# Side-chain choices in a minibinder for a Swt1-like HEPN domain

The target is a Swt1-like HEPN domain-containing protein from Bacillaceae.

Target sequence: MNTPIMKEAYSMLYEMENHLRLIVKTNMEKKYGYRWVSILYERRDEQTSYFHELVAFFGKYPHILTHFKPEQLTLLRQLTPIRNKIAHSHLITETEYELLEKCYKIVIKQPITKRRKLIKV

Starting binder sequence: SLSSLSSRDKLFATGPFAEAYNQLKLVLKEFLKKNGLEKKVLGMSEKEMEKVVDSFQKEKGFSVKSKRLFMKILKDIVEEKKNQ

In silico complex, binder last:
């Protein structure tokens, strides 16, 4: 990928990460109040990348963070190596860029606060 | 550097997560001030700090599971004051 395309990739990643952080913060704070950070910290840190941990919260708190279907979370998890390449100023492939763009569109469309759905068992 | 931090510590280094971390730091700082511990904490051992955190968590109603977080915050406060 050339320099203009890599600038777009950096921009999409930055915006997507900020949007995900804001979703987590807003919805966890709504549920747990000012204590929300301590709830996240209670868990053992199993991830090698903060991006992968950020995405993992959506799978760990599915009744609070209702924004993504399971297949969408799977796509977001596949971004970890791509995000790492971008962070180290490595070039990405066209296929990797297409995945990033797909994930970006999915994430940016999400409202920060979503209506709670009752999940019937 | 950020590259040497755990993934969780990297999450709290910037943005909305860092803001929330700093809010908890202010709450702990106020607890230290209220209890006359601001100077005393600079000379405390790890075990003495644990007792301070235990009291803080009990008073503010934090889960005992958050002890690692508040030990980290207390150590950050101590380091910050040593650099003043």
């Amino acid at each position: 990928m050339n320099t203009p395309i890599m600038k777009e990739a950096y921009s999409m990643l930055y915006e997507m990460e900020n949007h995900l952080r804001l979703i987590v913060k807003t919805n966890m704070e709504k549920k747990y109040g000012y204590r929300w950070v301590s709830i996240l910290y209670e868990r053992r840190d199993e991830q090698t990348s903060y991006f992968h941990e950020l995405v993992a919260f959506f799978g760990k708190y599915p009744h609070i963070l209702t924004h993504f279907k399971p297949e969408q979370l799977t796509l977001l998890r596949q971004l970890t190596p791509i995000r790492n390449k971008i962070a180290h100023s490595h070039l990405i492939t066209e296929t990797e860029y297409e995945l990033l763009e797909k994930c970006y569109k999915i994430v940016i469309k999400q409202p920060i606060t979503k209506r709670r759905k009752l999940i019937k068992v | 550097s950020l590259s040497s931090l755990s993934s969780r510590d990297k999450l709290f280094a910037t943005g909305p997560f860092a803001e929330a971390y700093n809010q908890l730091k202010l709450v702990l700082k106020e607890f230290l001030k209220k209890n006359g511990l601001e100077k005393k904490v600079l000379g405390m051992s790890e075990k003495e700090m644990e007792k301070v955190v235990d009291s803080f968590q009990k008073e503010k109603g934090f889960s005992v599971k958050s002890k690692r977080l508040f030990m980290k915050i207390l150590k950050d406060i101590v380091e910050e004051k040593k650099n003043q």

Every structure and binding outcome here is computed, not measured.

## The helices facing target Tyr34 to Phe57

Round 1 tries L69F in binder helix 5, where the leucine rests against target Ser38 and Tyr41. The substitution is predicted to be deleterious. The variant has no reliable placement on the target, so its contacts are unknown, but a rigid ring may be too bulky here.

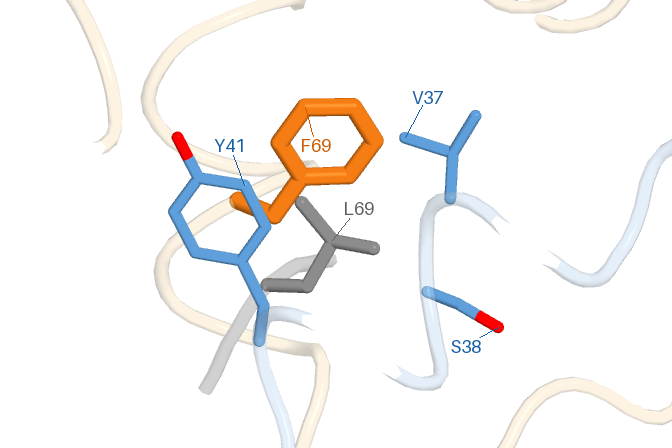
L69F beside target Val37, Ser38 and Tyr41, with the old side chain gray, the new one orange and target residues blue. These views use one predicted model apiece and draw its polar contacts as dashes; the text goes by what most predictions agree on, which may be fewer bonds.

Round 2 makes L11Y in helix 1. Binder Leu11 touches target Tyr50 and Phe57, and its backbone hydrogen-bonds to target Arg21. Predicted affinity falls, and the binding geometry is uncertain. One possible cost is burying a hydroxyl in a nonpolar patch without a hydrogen-bond partner.

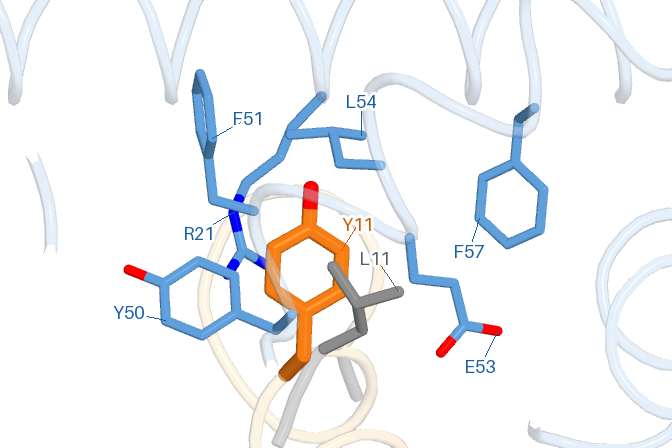
L11Y laid onto the earlier pose, near target Arg21, Tyr50, Leu54 and Phe57.

Round 3 pairs S7N with L24M. In binder helix 1, Ser7 hydrogen-bonds to target Asp45, Glu53 and the Gln47 backbone, while Leu24 in helix 2 lies against target Tyr34 and Val37. The pair is predicted to be deleterious, with no dependable model of the complex. Either altered hydrogen-bond geometry or a more flexible hydrophobic chain could be responsible.

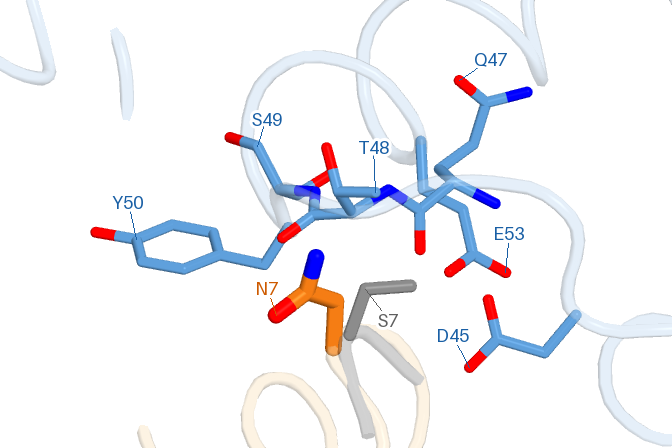
S7N laid onto the earlier pose, near target Asp45, Gln47, Ser49 and Glu53.

Round 4 changes binder Leu24 alone, trying L24F opposite target Tyr34 and Val37. Predicted affinity falls, and the new contacts cannot be assigned. The surface may suit a branched aliphatic chain better than a broad ring.

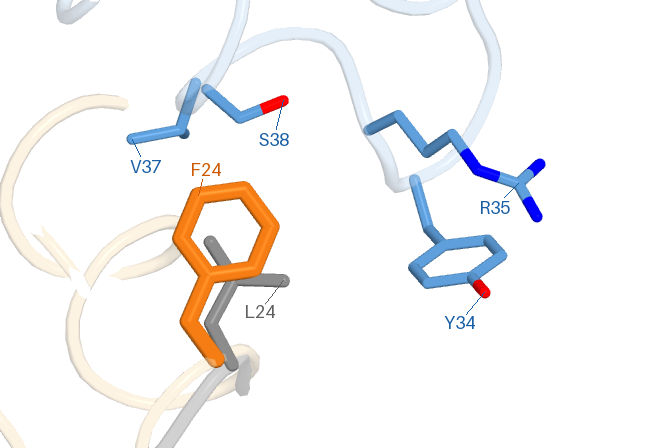
L24F laid onto the earlier pose, beside target Tyr34, Val37 and Ser38.

Round 5 combines A20L and F62L. Binder Ala20, in helix 2, meets target Trp36 and Val37, and binder Phe62, in a loop, covers target Arg35 and Ser38. Together the substitutions are predicted to be deleterious, and the docking is unresolved. Crowding at position 20 and lost aromatic surface at position 62 are both plausible, but this round cannot separate them.

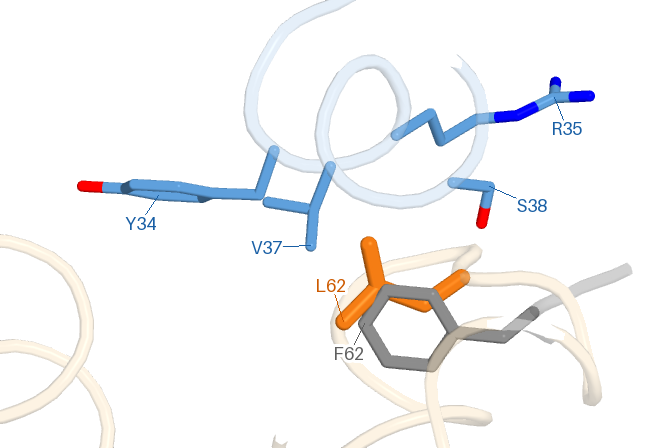
F62L beside target Tyr34, Arg35 and Ser38.

Round 6 applies L69T to the binder leucine that contacts target Ser38 and Tyr41. Predicted affinity falls, again without a trustworthy placement. Threonine is shorter and more polar, so together with round 1 this suggests a need for a nonpolar chain of about leucine's size.

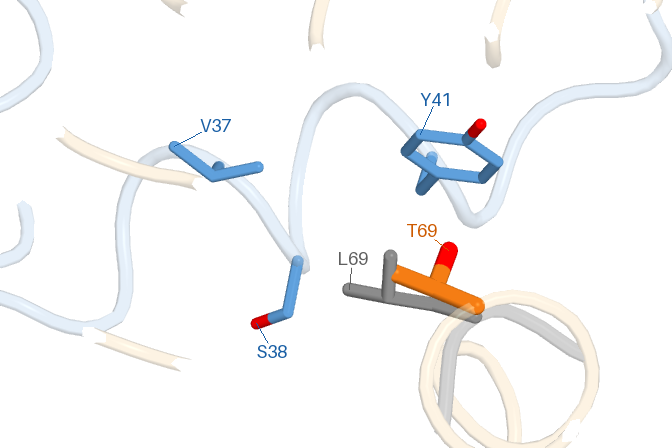
L69T laid onto the earlier pose, near target Val37, Ser38 and Tyr41.

Round 7 reverses a charge in helix 1 with R8E. Binder Arg8 forms a salt bridge with target Glu53 and hydrogen-bonds to the backbone of target Tyr41, Arg43 and Arg44. The reversal is predicted to be deleterious. No clear arrangement emerges, but glutamate cannot donate those hydrogen bonds and would probably be repelled by target Asp45 and Glu53.

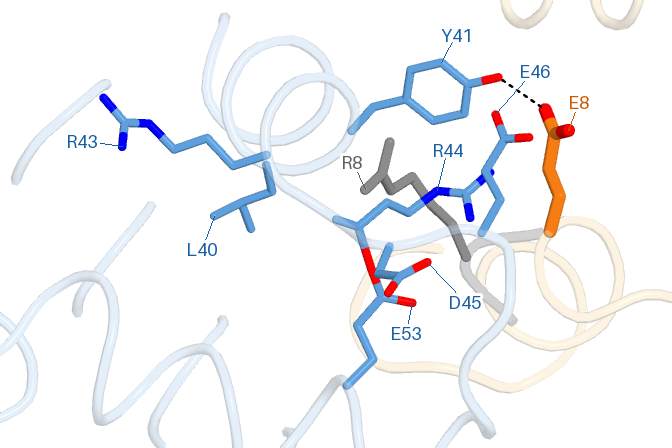
R8E among target Tyr41, Arg44, Asp45, Glu46 and Glu53.

Round 8 makes L11I and L69I, replacing the leucines that face target Tyr50 and Phe57, and target Ser38 and Tyr41, respectively. Predicted affinity falls, and the complex is too uncertain to read. Isoleucine branches closer to the backbone, so shape may matter at one or both sites. The starting design is still the running best.

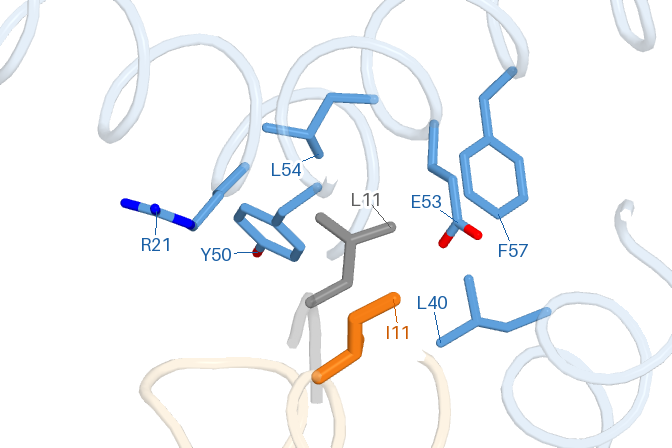
L11I near target Arg21, Tyr50, Leu54 and Phe57.

## The loop around binder Phe62 and the contact with target Trp36

Round 9 tries V64R at a binder loop position with no persistent target contact. It is predicted to be neutral and is not carried forward. The arginine finds no lasting partner either, which probably explains why so different a side chain is tolerated.

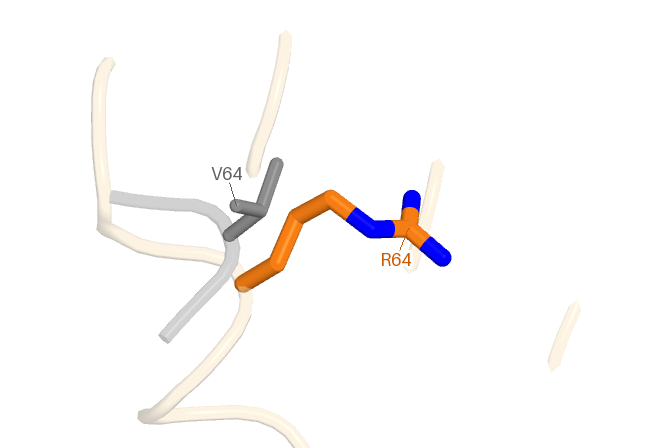
V64R, with no target residue close enough to draw.

Round 10 makes K60M in helix 4, where the lysine's backbone hydrogen-bonds to target Arg35. Predicted affinity falls, and the variant cannot be placed with confidence. Methionine has the same backbone groups, so the known contact does not explain the result.

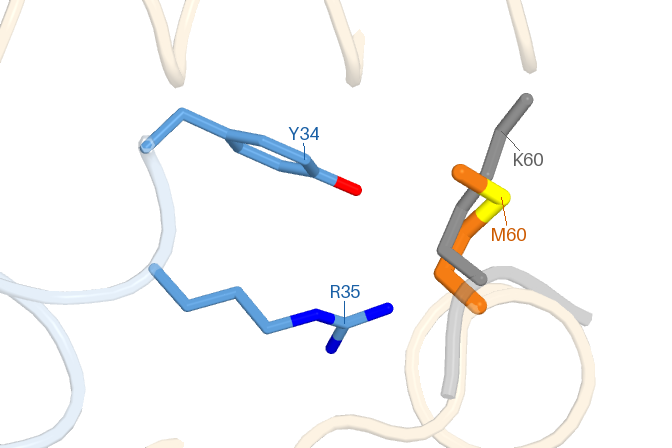
K60M beside target Tyr34 and Arg35.

Round 11 combines K10R and A20G. Binder Lys10, in helix 1, only grazes target Arg21 and Tyr50, while binder Ala20 sits against target Trp36 and Val37. Predicted affinity rises sharply, and this variant becomes the running best.

Binder Gly20 now makes only light contact with the same two residues, and binder Arg10 lies near target Arg83, a like charge that offers no obvious benefit. Elsewhere, binder Phe12 gains contact with target Arg44 and binder Arg68 forms a salt bridge with target Glu46, while binder Ser7 and Arg8 lose some interactions. Removing a methyl group may let the binder settle differently, but neither substitution is tested alone, so the credit belongs to the pair.

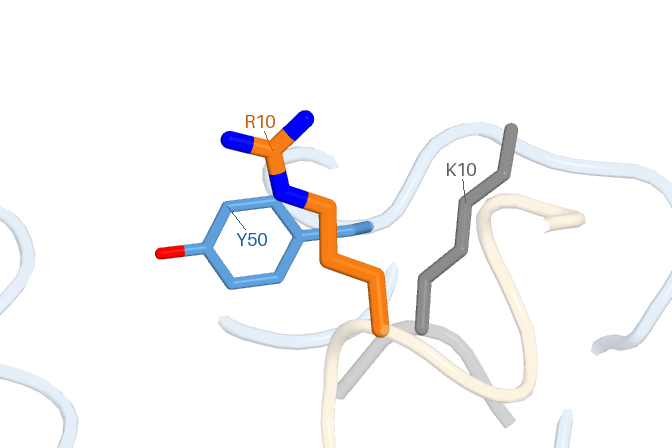
K10R near target Tyr50.

Round 12 adds S7R and V27M to the new running best. Binder Ser7 now just brushes target Thr48, Ser49 and Tyr50, and Val27 in binder helix 2 touches target Tyr34. The pair is predicted to be deleterious and is dropped. Arg7 has no stable partner, and although Met27 still reaches target Tyr34, binder Gln23 and Leu24 lose contact with that ring. Poorer packing there may outweigh the new polar contacts, including a salt bridge from binder Asp9 to target Arg44, though either substitution could be the cause.

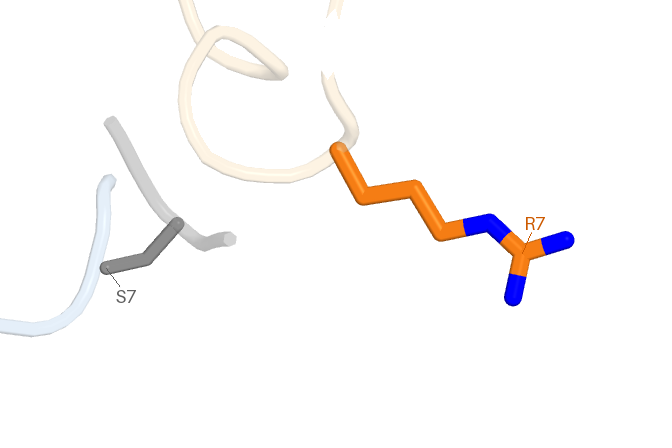
S7R with the old binder laid onto the new pose and no target residue close enough to draw.

Round 13 makes S63Y in the binder loop, where serine lightly touches target Glu42. Predicted affinity falls steeply. The tyrosine reaches target Ile39 and binder Arg8 regains some contacts, but binder Lys65, Phe12 and Gln23 lose their packing with target Glu42, Arg44 and Tyr34, respectively. Making room for the ring seems to disturb much of the interface.

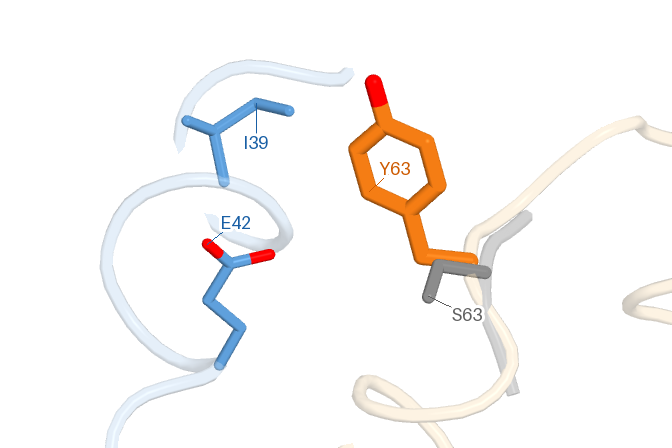
S63Y beside target Ile39 and Glu42.

## The patch around target Arg21 and Tyr50, and the binder loops

Round 14 tries L11F, with binder Leu11 now lying against target Tyr50, Glu53 and Phe57. The substitution is predicted to be beneficial and joins the running best. Phe11 contacts target Arg21, Tyr50, Leu54 and Phe57, and its backbone hydrogen-bonds to Arg21. Neighbouring binder Phe12 also reaches target Phe57.

A nonpolar ring probably fills this largely hydrophobic patch more fully than leucine. The contrast with round 2 points to tyrosine's hydroxyl as a liability, although that variant also lacks K10R and A20G.

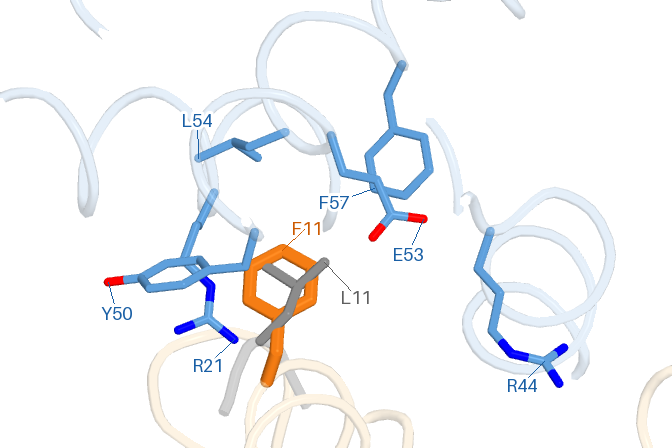
L11F among target Arg21, Tyr50, Leu54 and Phe57.

Round 15 makes K65D. This binder loop lysine lies along target Glu42, and its backbone hydrogen-bonds to target Arg44. Predicted affinity falls, so lysine stays. Asp65 still touches Glu42, but the backbone bond is gone, and placing two carboxylates together is likely unfavorable.

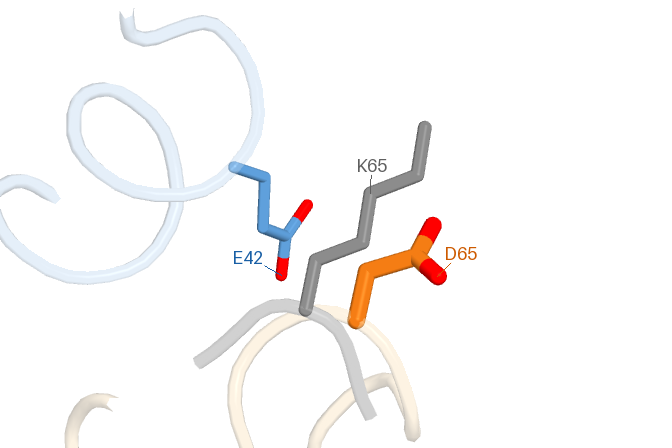
K65D beside target Glu42.

Round 16 puts T14N and P16F into the loop between binder helices 1 and 2. The Thr14 backbone hydrogen-bonds to target Arg21, and Pro16 rests on target Arg21 and Leu22. The combination is predicted to be deleterious. Phe16 meets target Arg21 and Tyr50, but Asn14 holds no regular contact, and binder Phe11 loses its interactions with target Arg21 and Leu54. Either substitution could be reshaping the loop at Phe11's expense, and neither is kept.

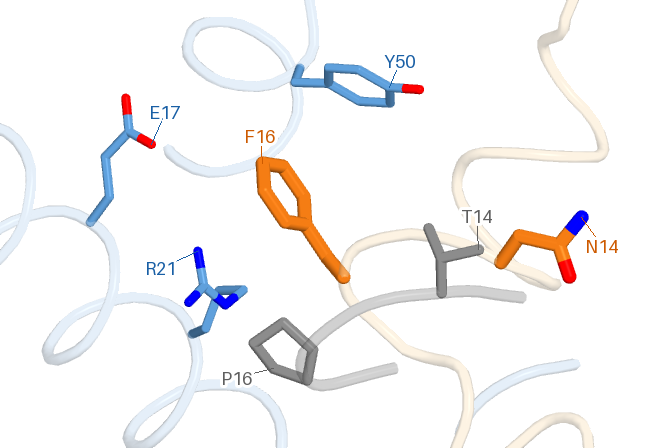
P16F and T14N near target Glu17, Arg21 and Tyr50, with the old binder laid onto the new pose.

## The loop beside target Arg35 and binder helix 5

Round 17 tries G61W at a binder loop glycine that only skims target Arg35. It is predicted to be strongly deleterious. For all its size, tryptophan makes the same marginal contact. Binder Lys65 loses its backbone bond to target Arg44, and binder Phe11 and Leu24 lose packing with target Arg21 and Ser38, respectively. Glycine may permit a turn that other residues adopt poorly.

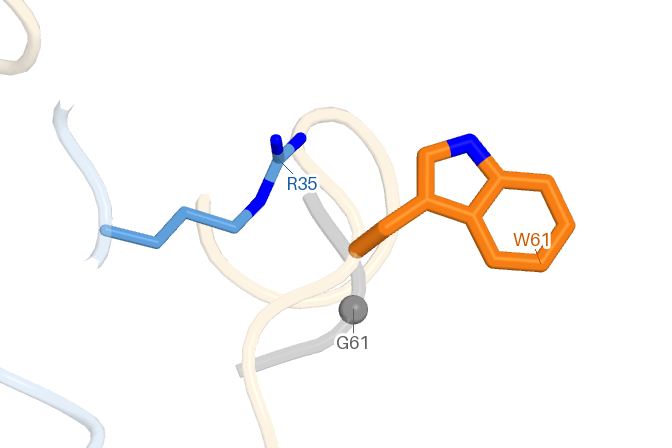
G61W beside target Arg35.

Round 18 adds a hydroxyl with F62Y, where binder Phe62 now contacts target Tyr34, Arg35 and Ser38. Predicted affinity falls by a large margin. Tyr62 keeps the latter two contacts but loses Tyr34, and hydrogen bonds disappear between binder Lys65 and target Arg44 and between binder Arg68 and target Tyr41. Accommodating the hydroxyl may displace the loop and the helix after it.

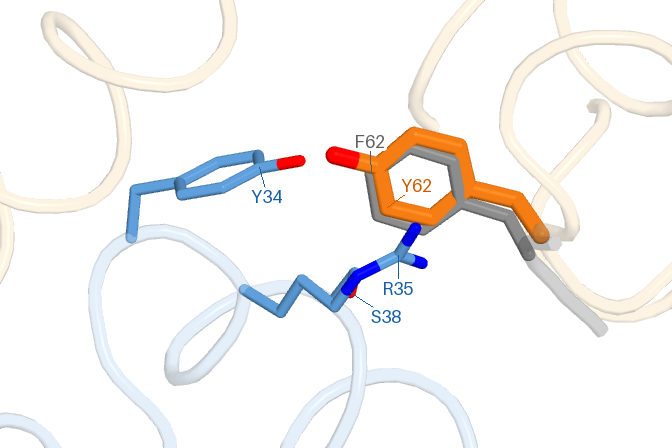
F62Y beside target Tyr34, Arg35 and Ser38.

Round 19 makes K72N in binder helix 5, at a lysine with no sustained target contact. The substitution is predicted to be beneficial and is kept. Asn72 does not engage the target either, although binder Arg8 gains a hydrogen bond to the backbone of target Glu46. The effect is presumably indirect, as contacts at position 72 do not explain it.

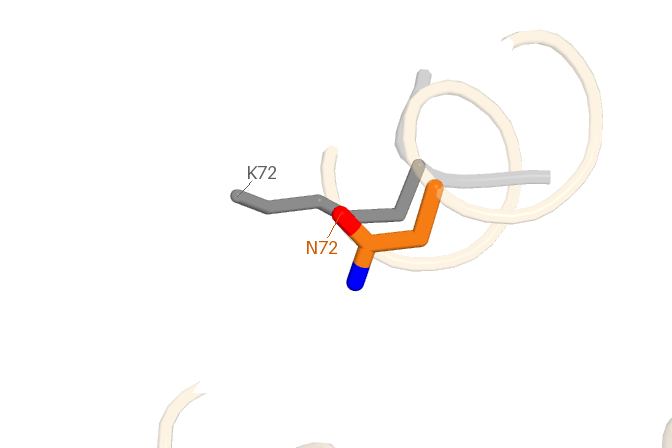
K72N, with no target residue close enough to draw.

## The interface as a whole

The best design overall carries K10R, L11F, A20G and K72N. Its predicted affinity is far higher than that of the start, and its interface is modelled with confidence.

Final binder sequence: SLSSLSSRDRFFATGPFAEGYNQLKLVLKEFLKKNGLEKKVLGMSEKEMEKVVDSFQKEKGFSVKSKRLFMNILKDIVEEKKNQ

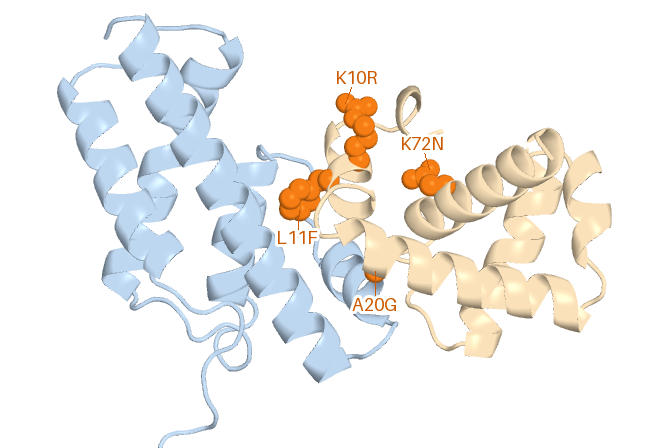
The final complex, with the target pale blue, the binder pale orange and side chains that differ from the start as orange spheres.

The predictions favor a core of nonpolar rings. Binder Phe11 covers target Tyr50, Leu54 and Phe57. Binder Phe12 and Phe17, neither of which is varied, extend that surface toward target Tyr41 and Trp36. Along the target helix bearing Val37, Ser38 and Tyr41, the preferred binder residues are leucine at 24 and 69 and phenylalanine at 62. Glycine at 20 is favored in combination with arginine at 10.

Around that core, the models favor positive side chains at binder positions 8 and 65, near target Glu46 and Glu42, and binder Arg68 adds a salt bridge to Glu46. They also favor keeping the backbone hydrogen bonds from binder positions 11 and 14 to target Arg21, and from 65 to target Arg44. In the binder, lysine is preferred to methionine at 60 and asparagine to lysine at 72, for reasons the contacts leave open.

The predictions argue against acidic residues at binder positions 8 and 65, tyrosine at 11 and 62, phenylalanine at 24 and 69, and large aromatics in place of the small loop residues Gly61 and Ser63.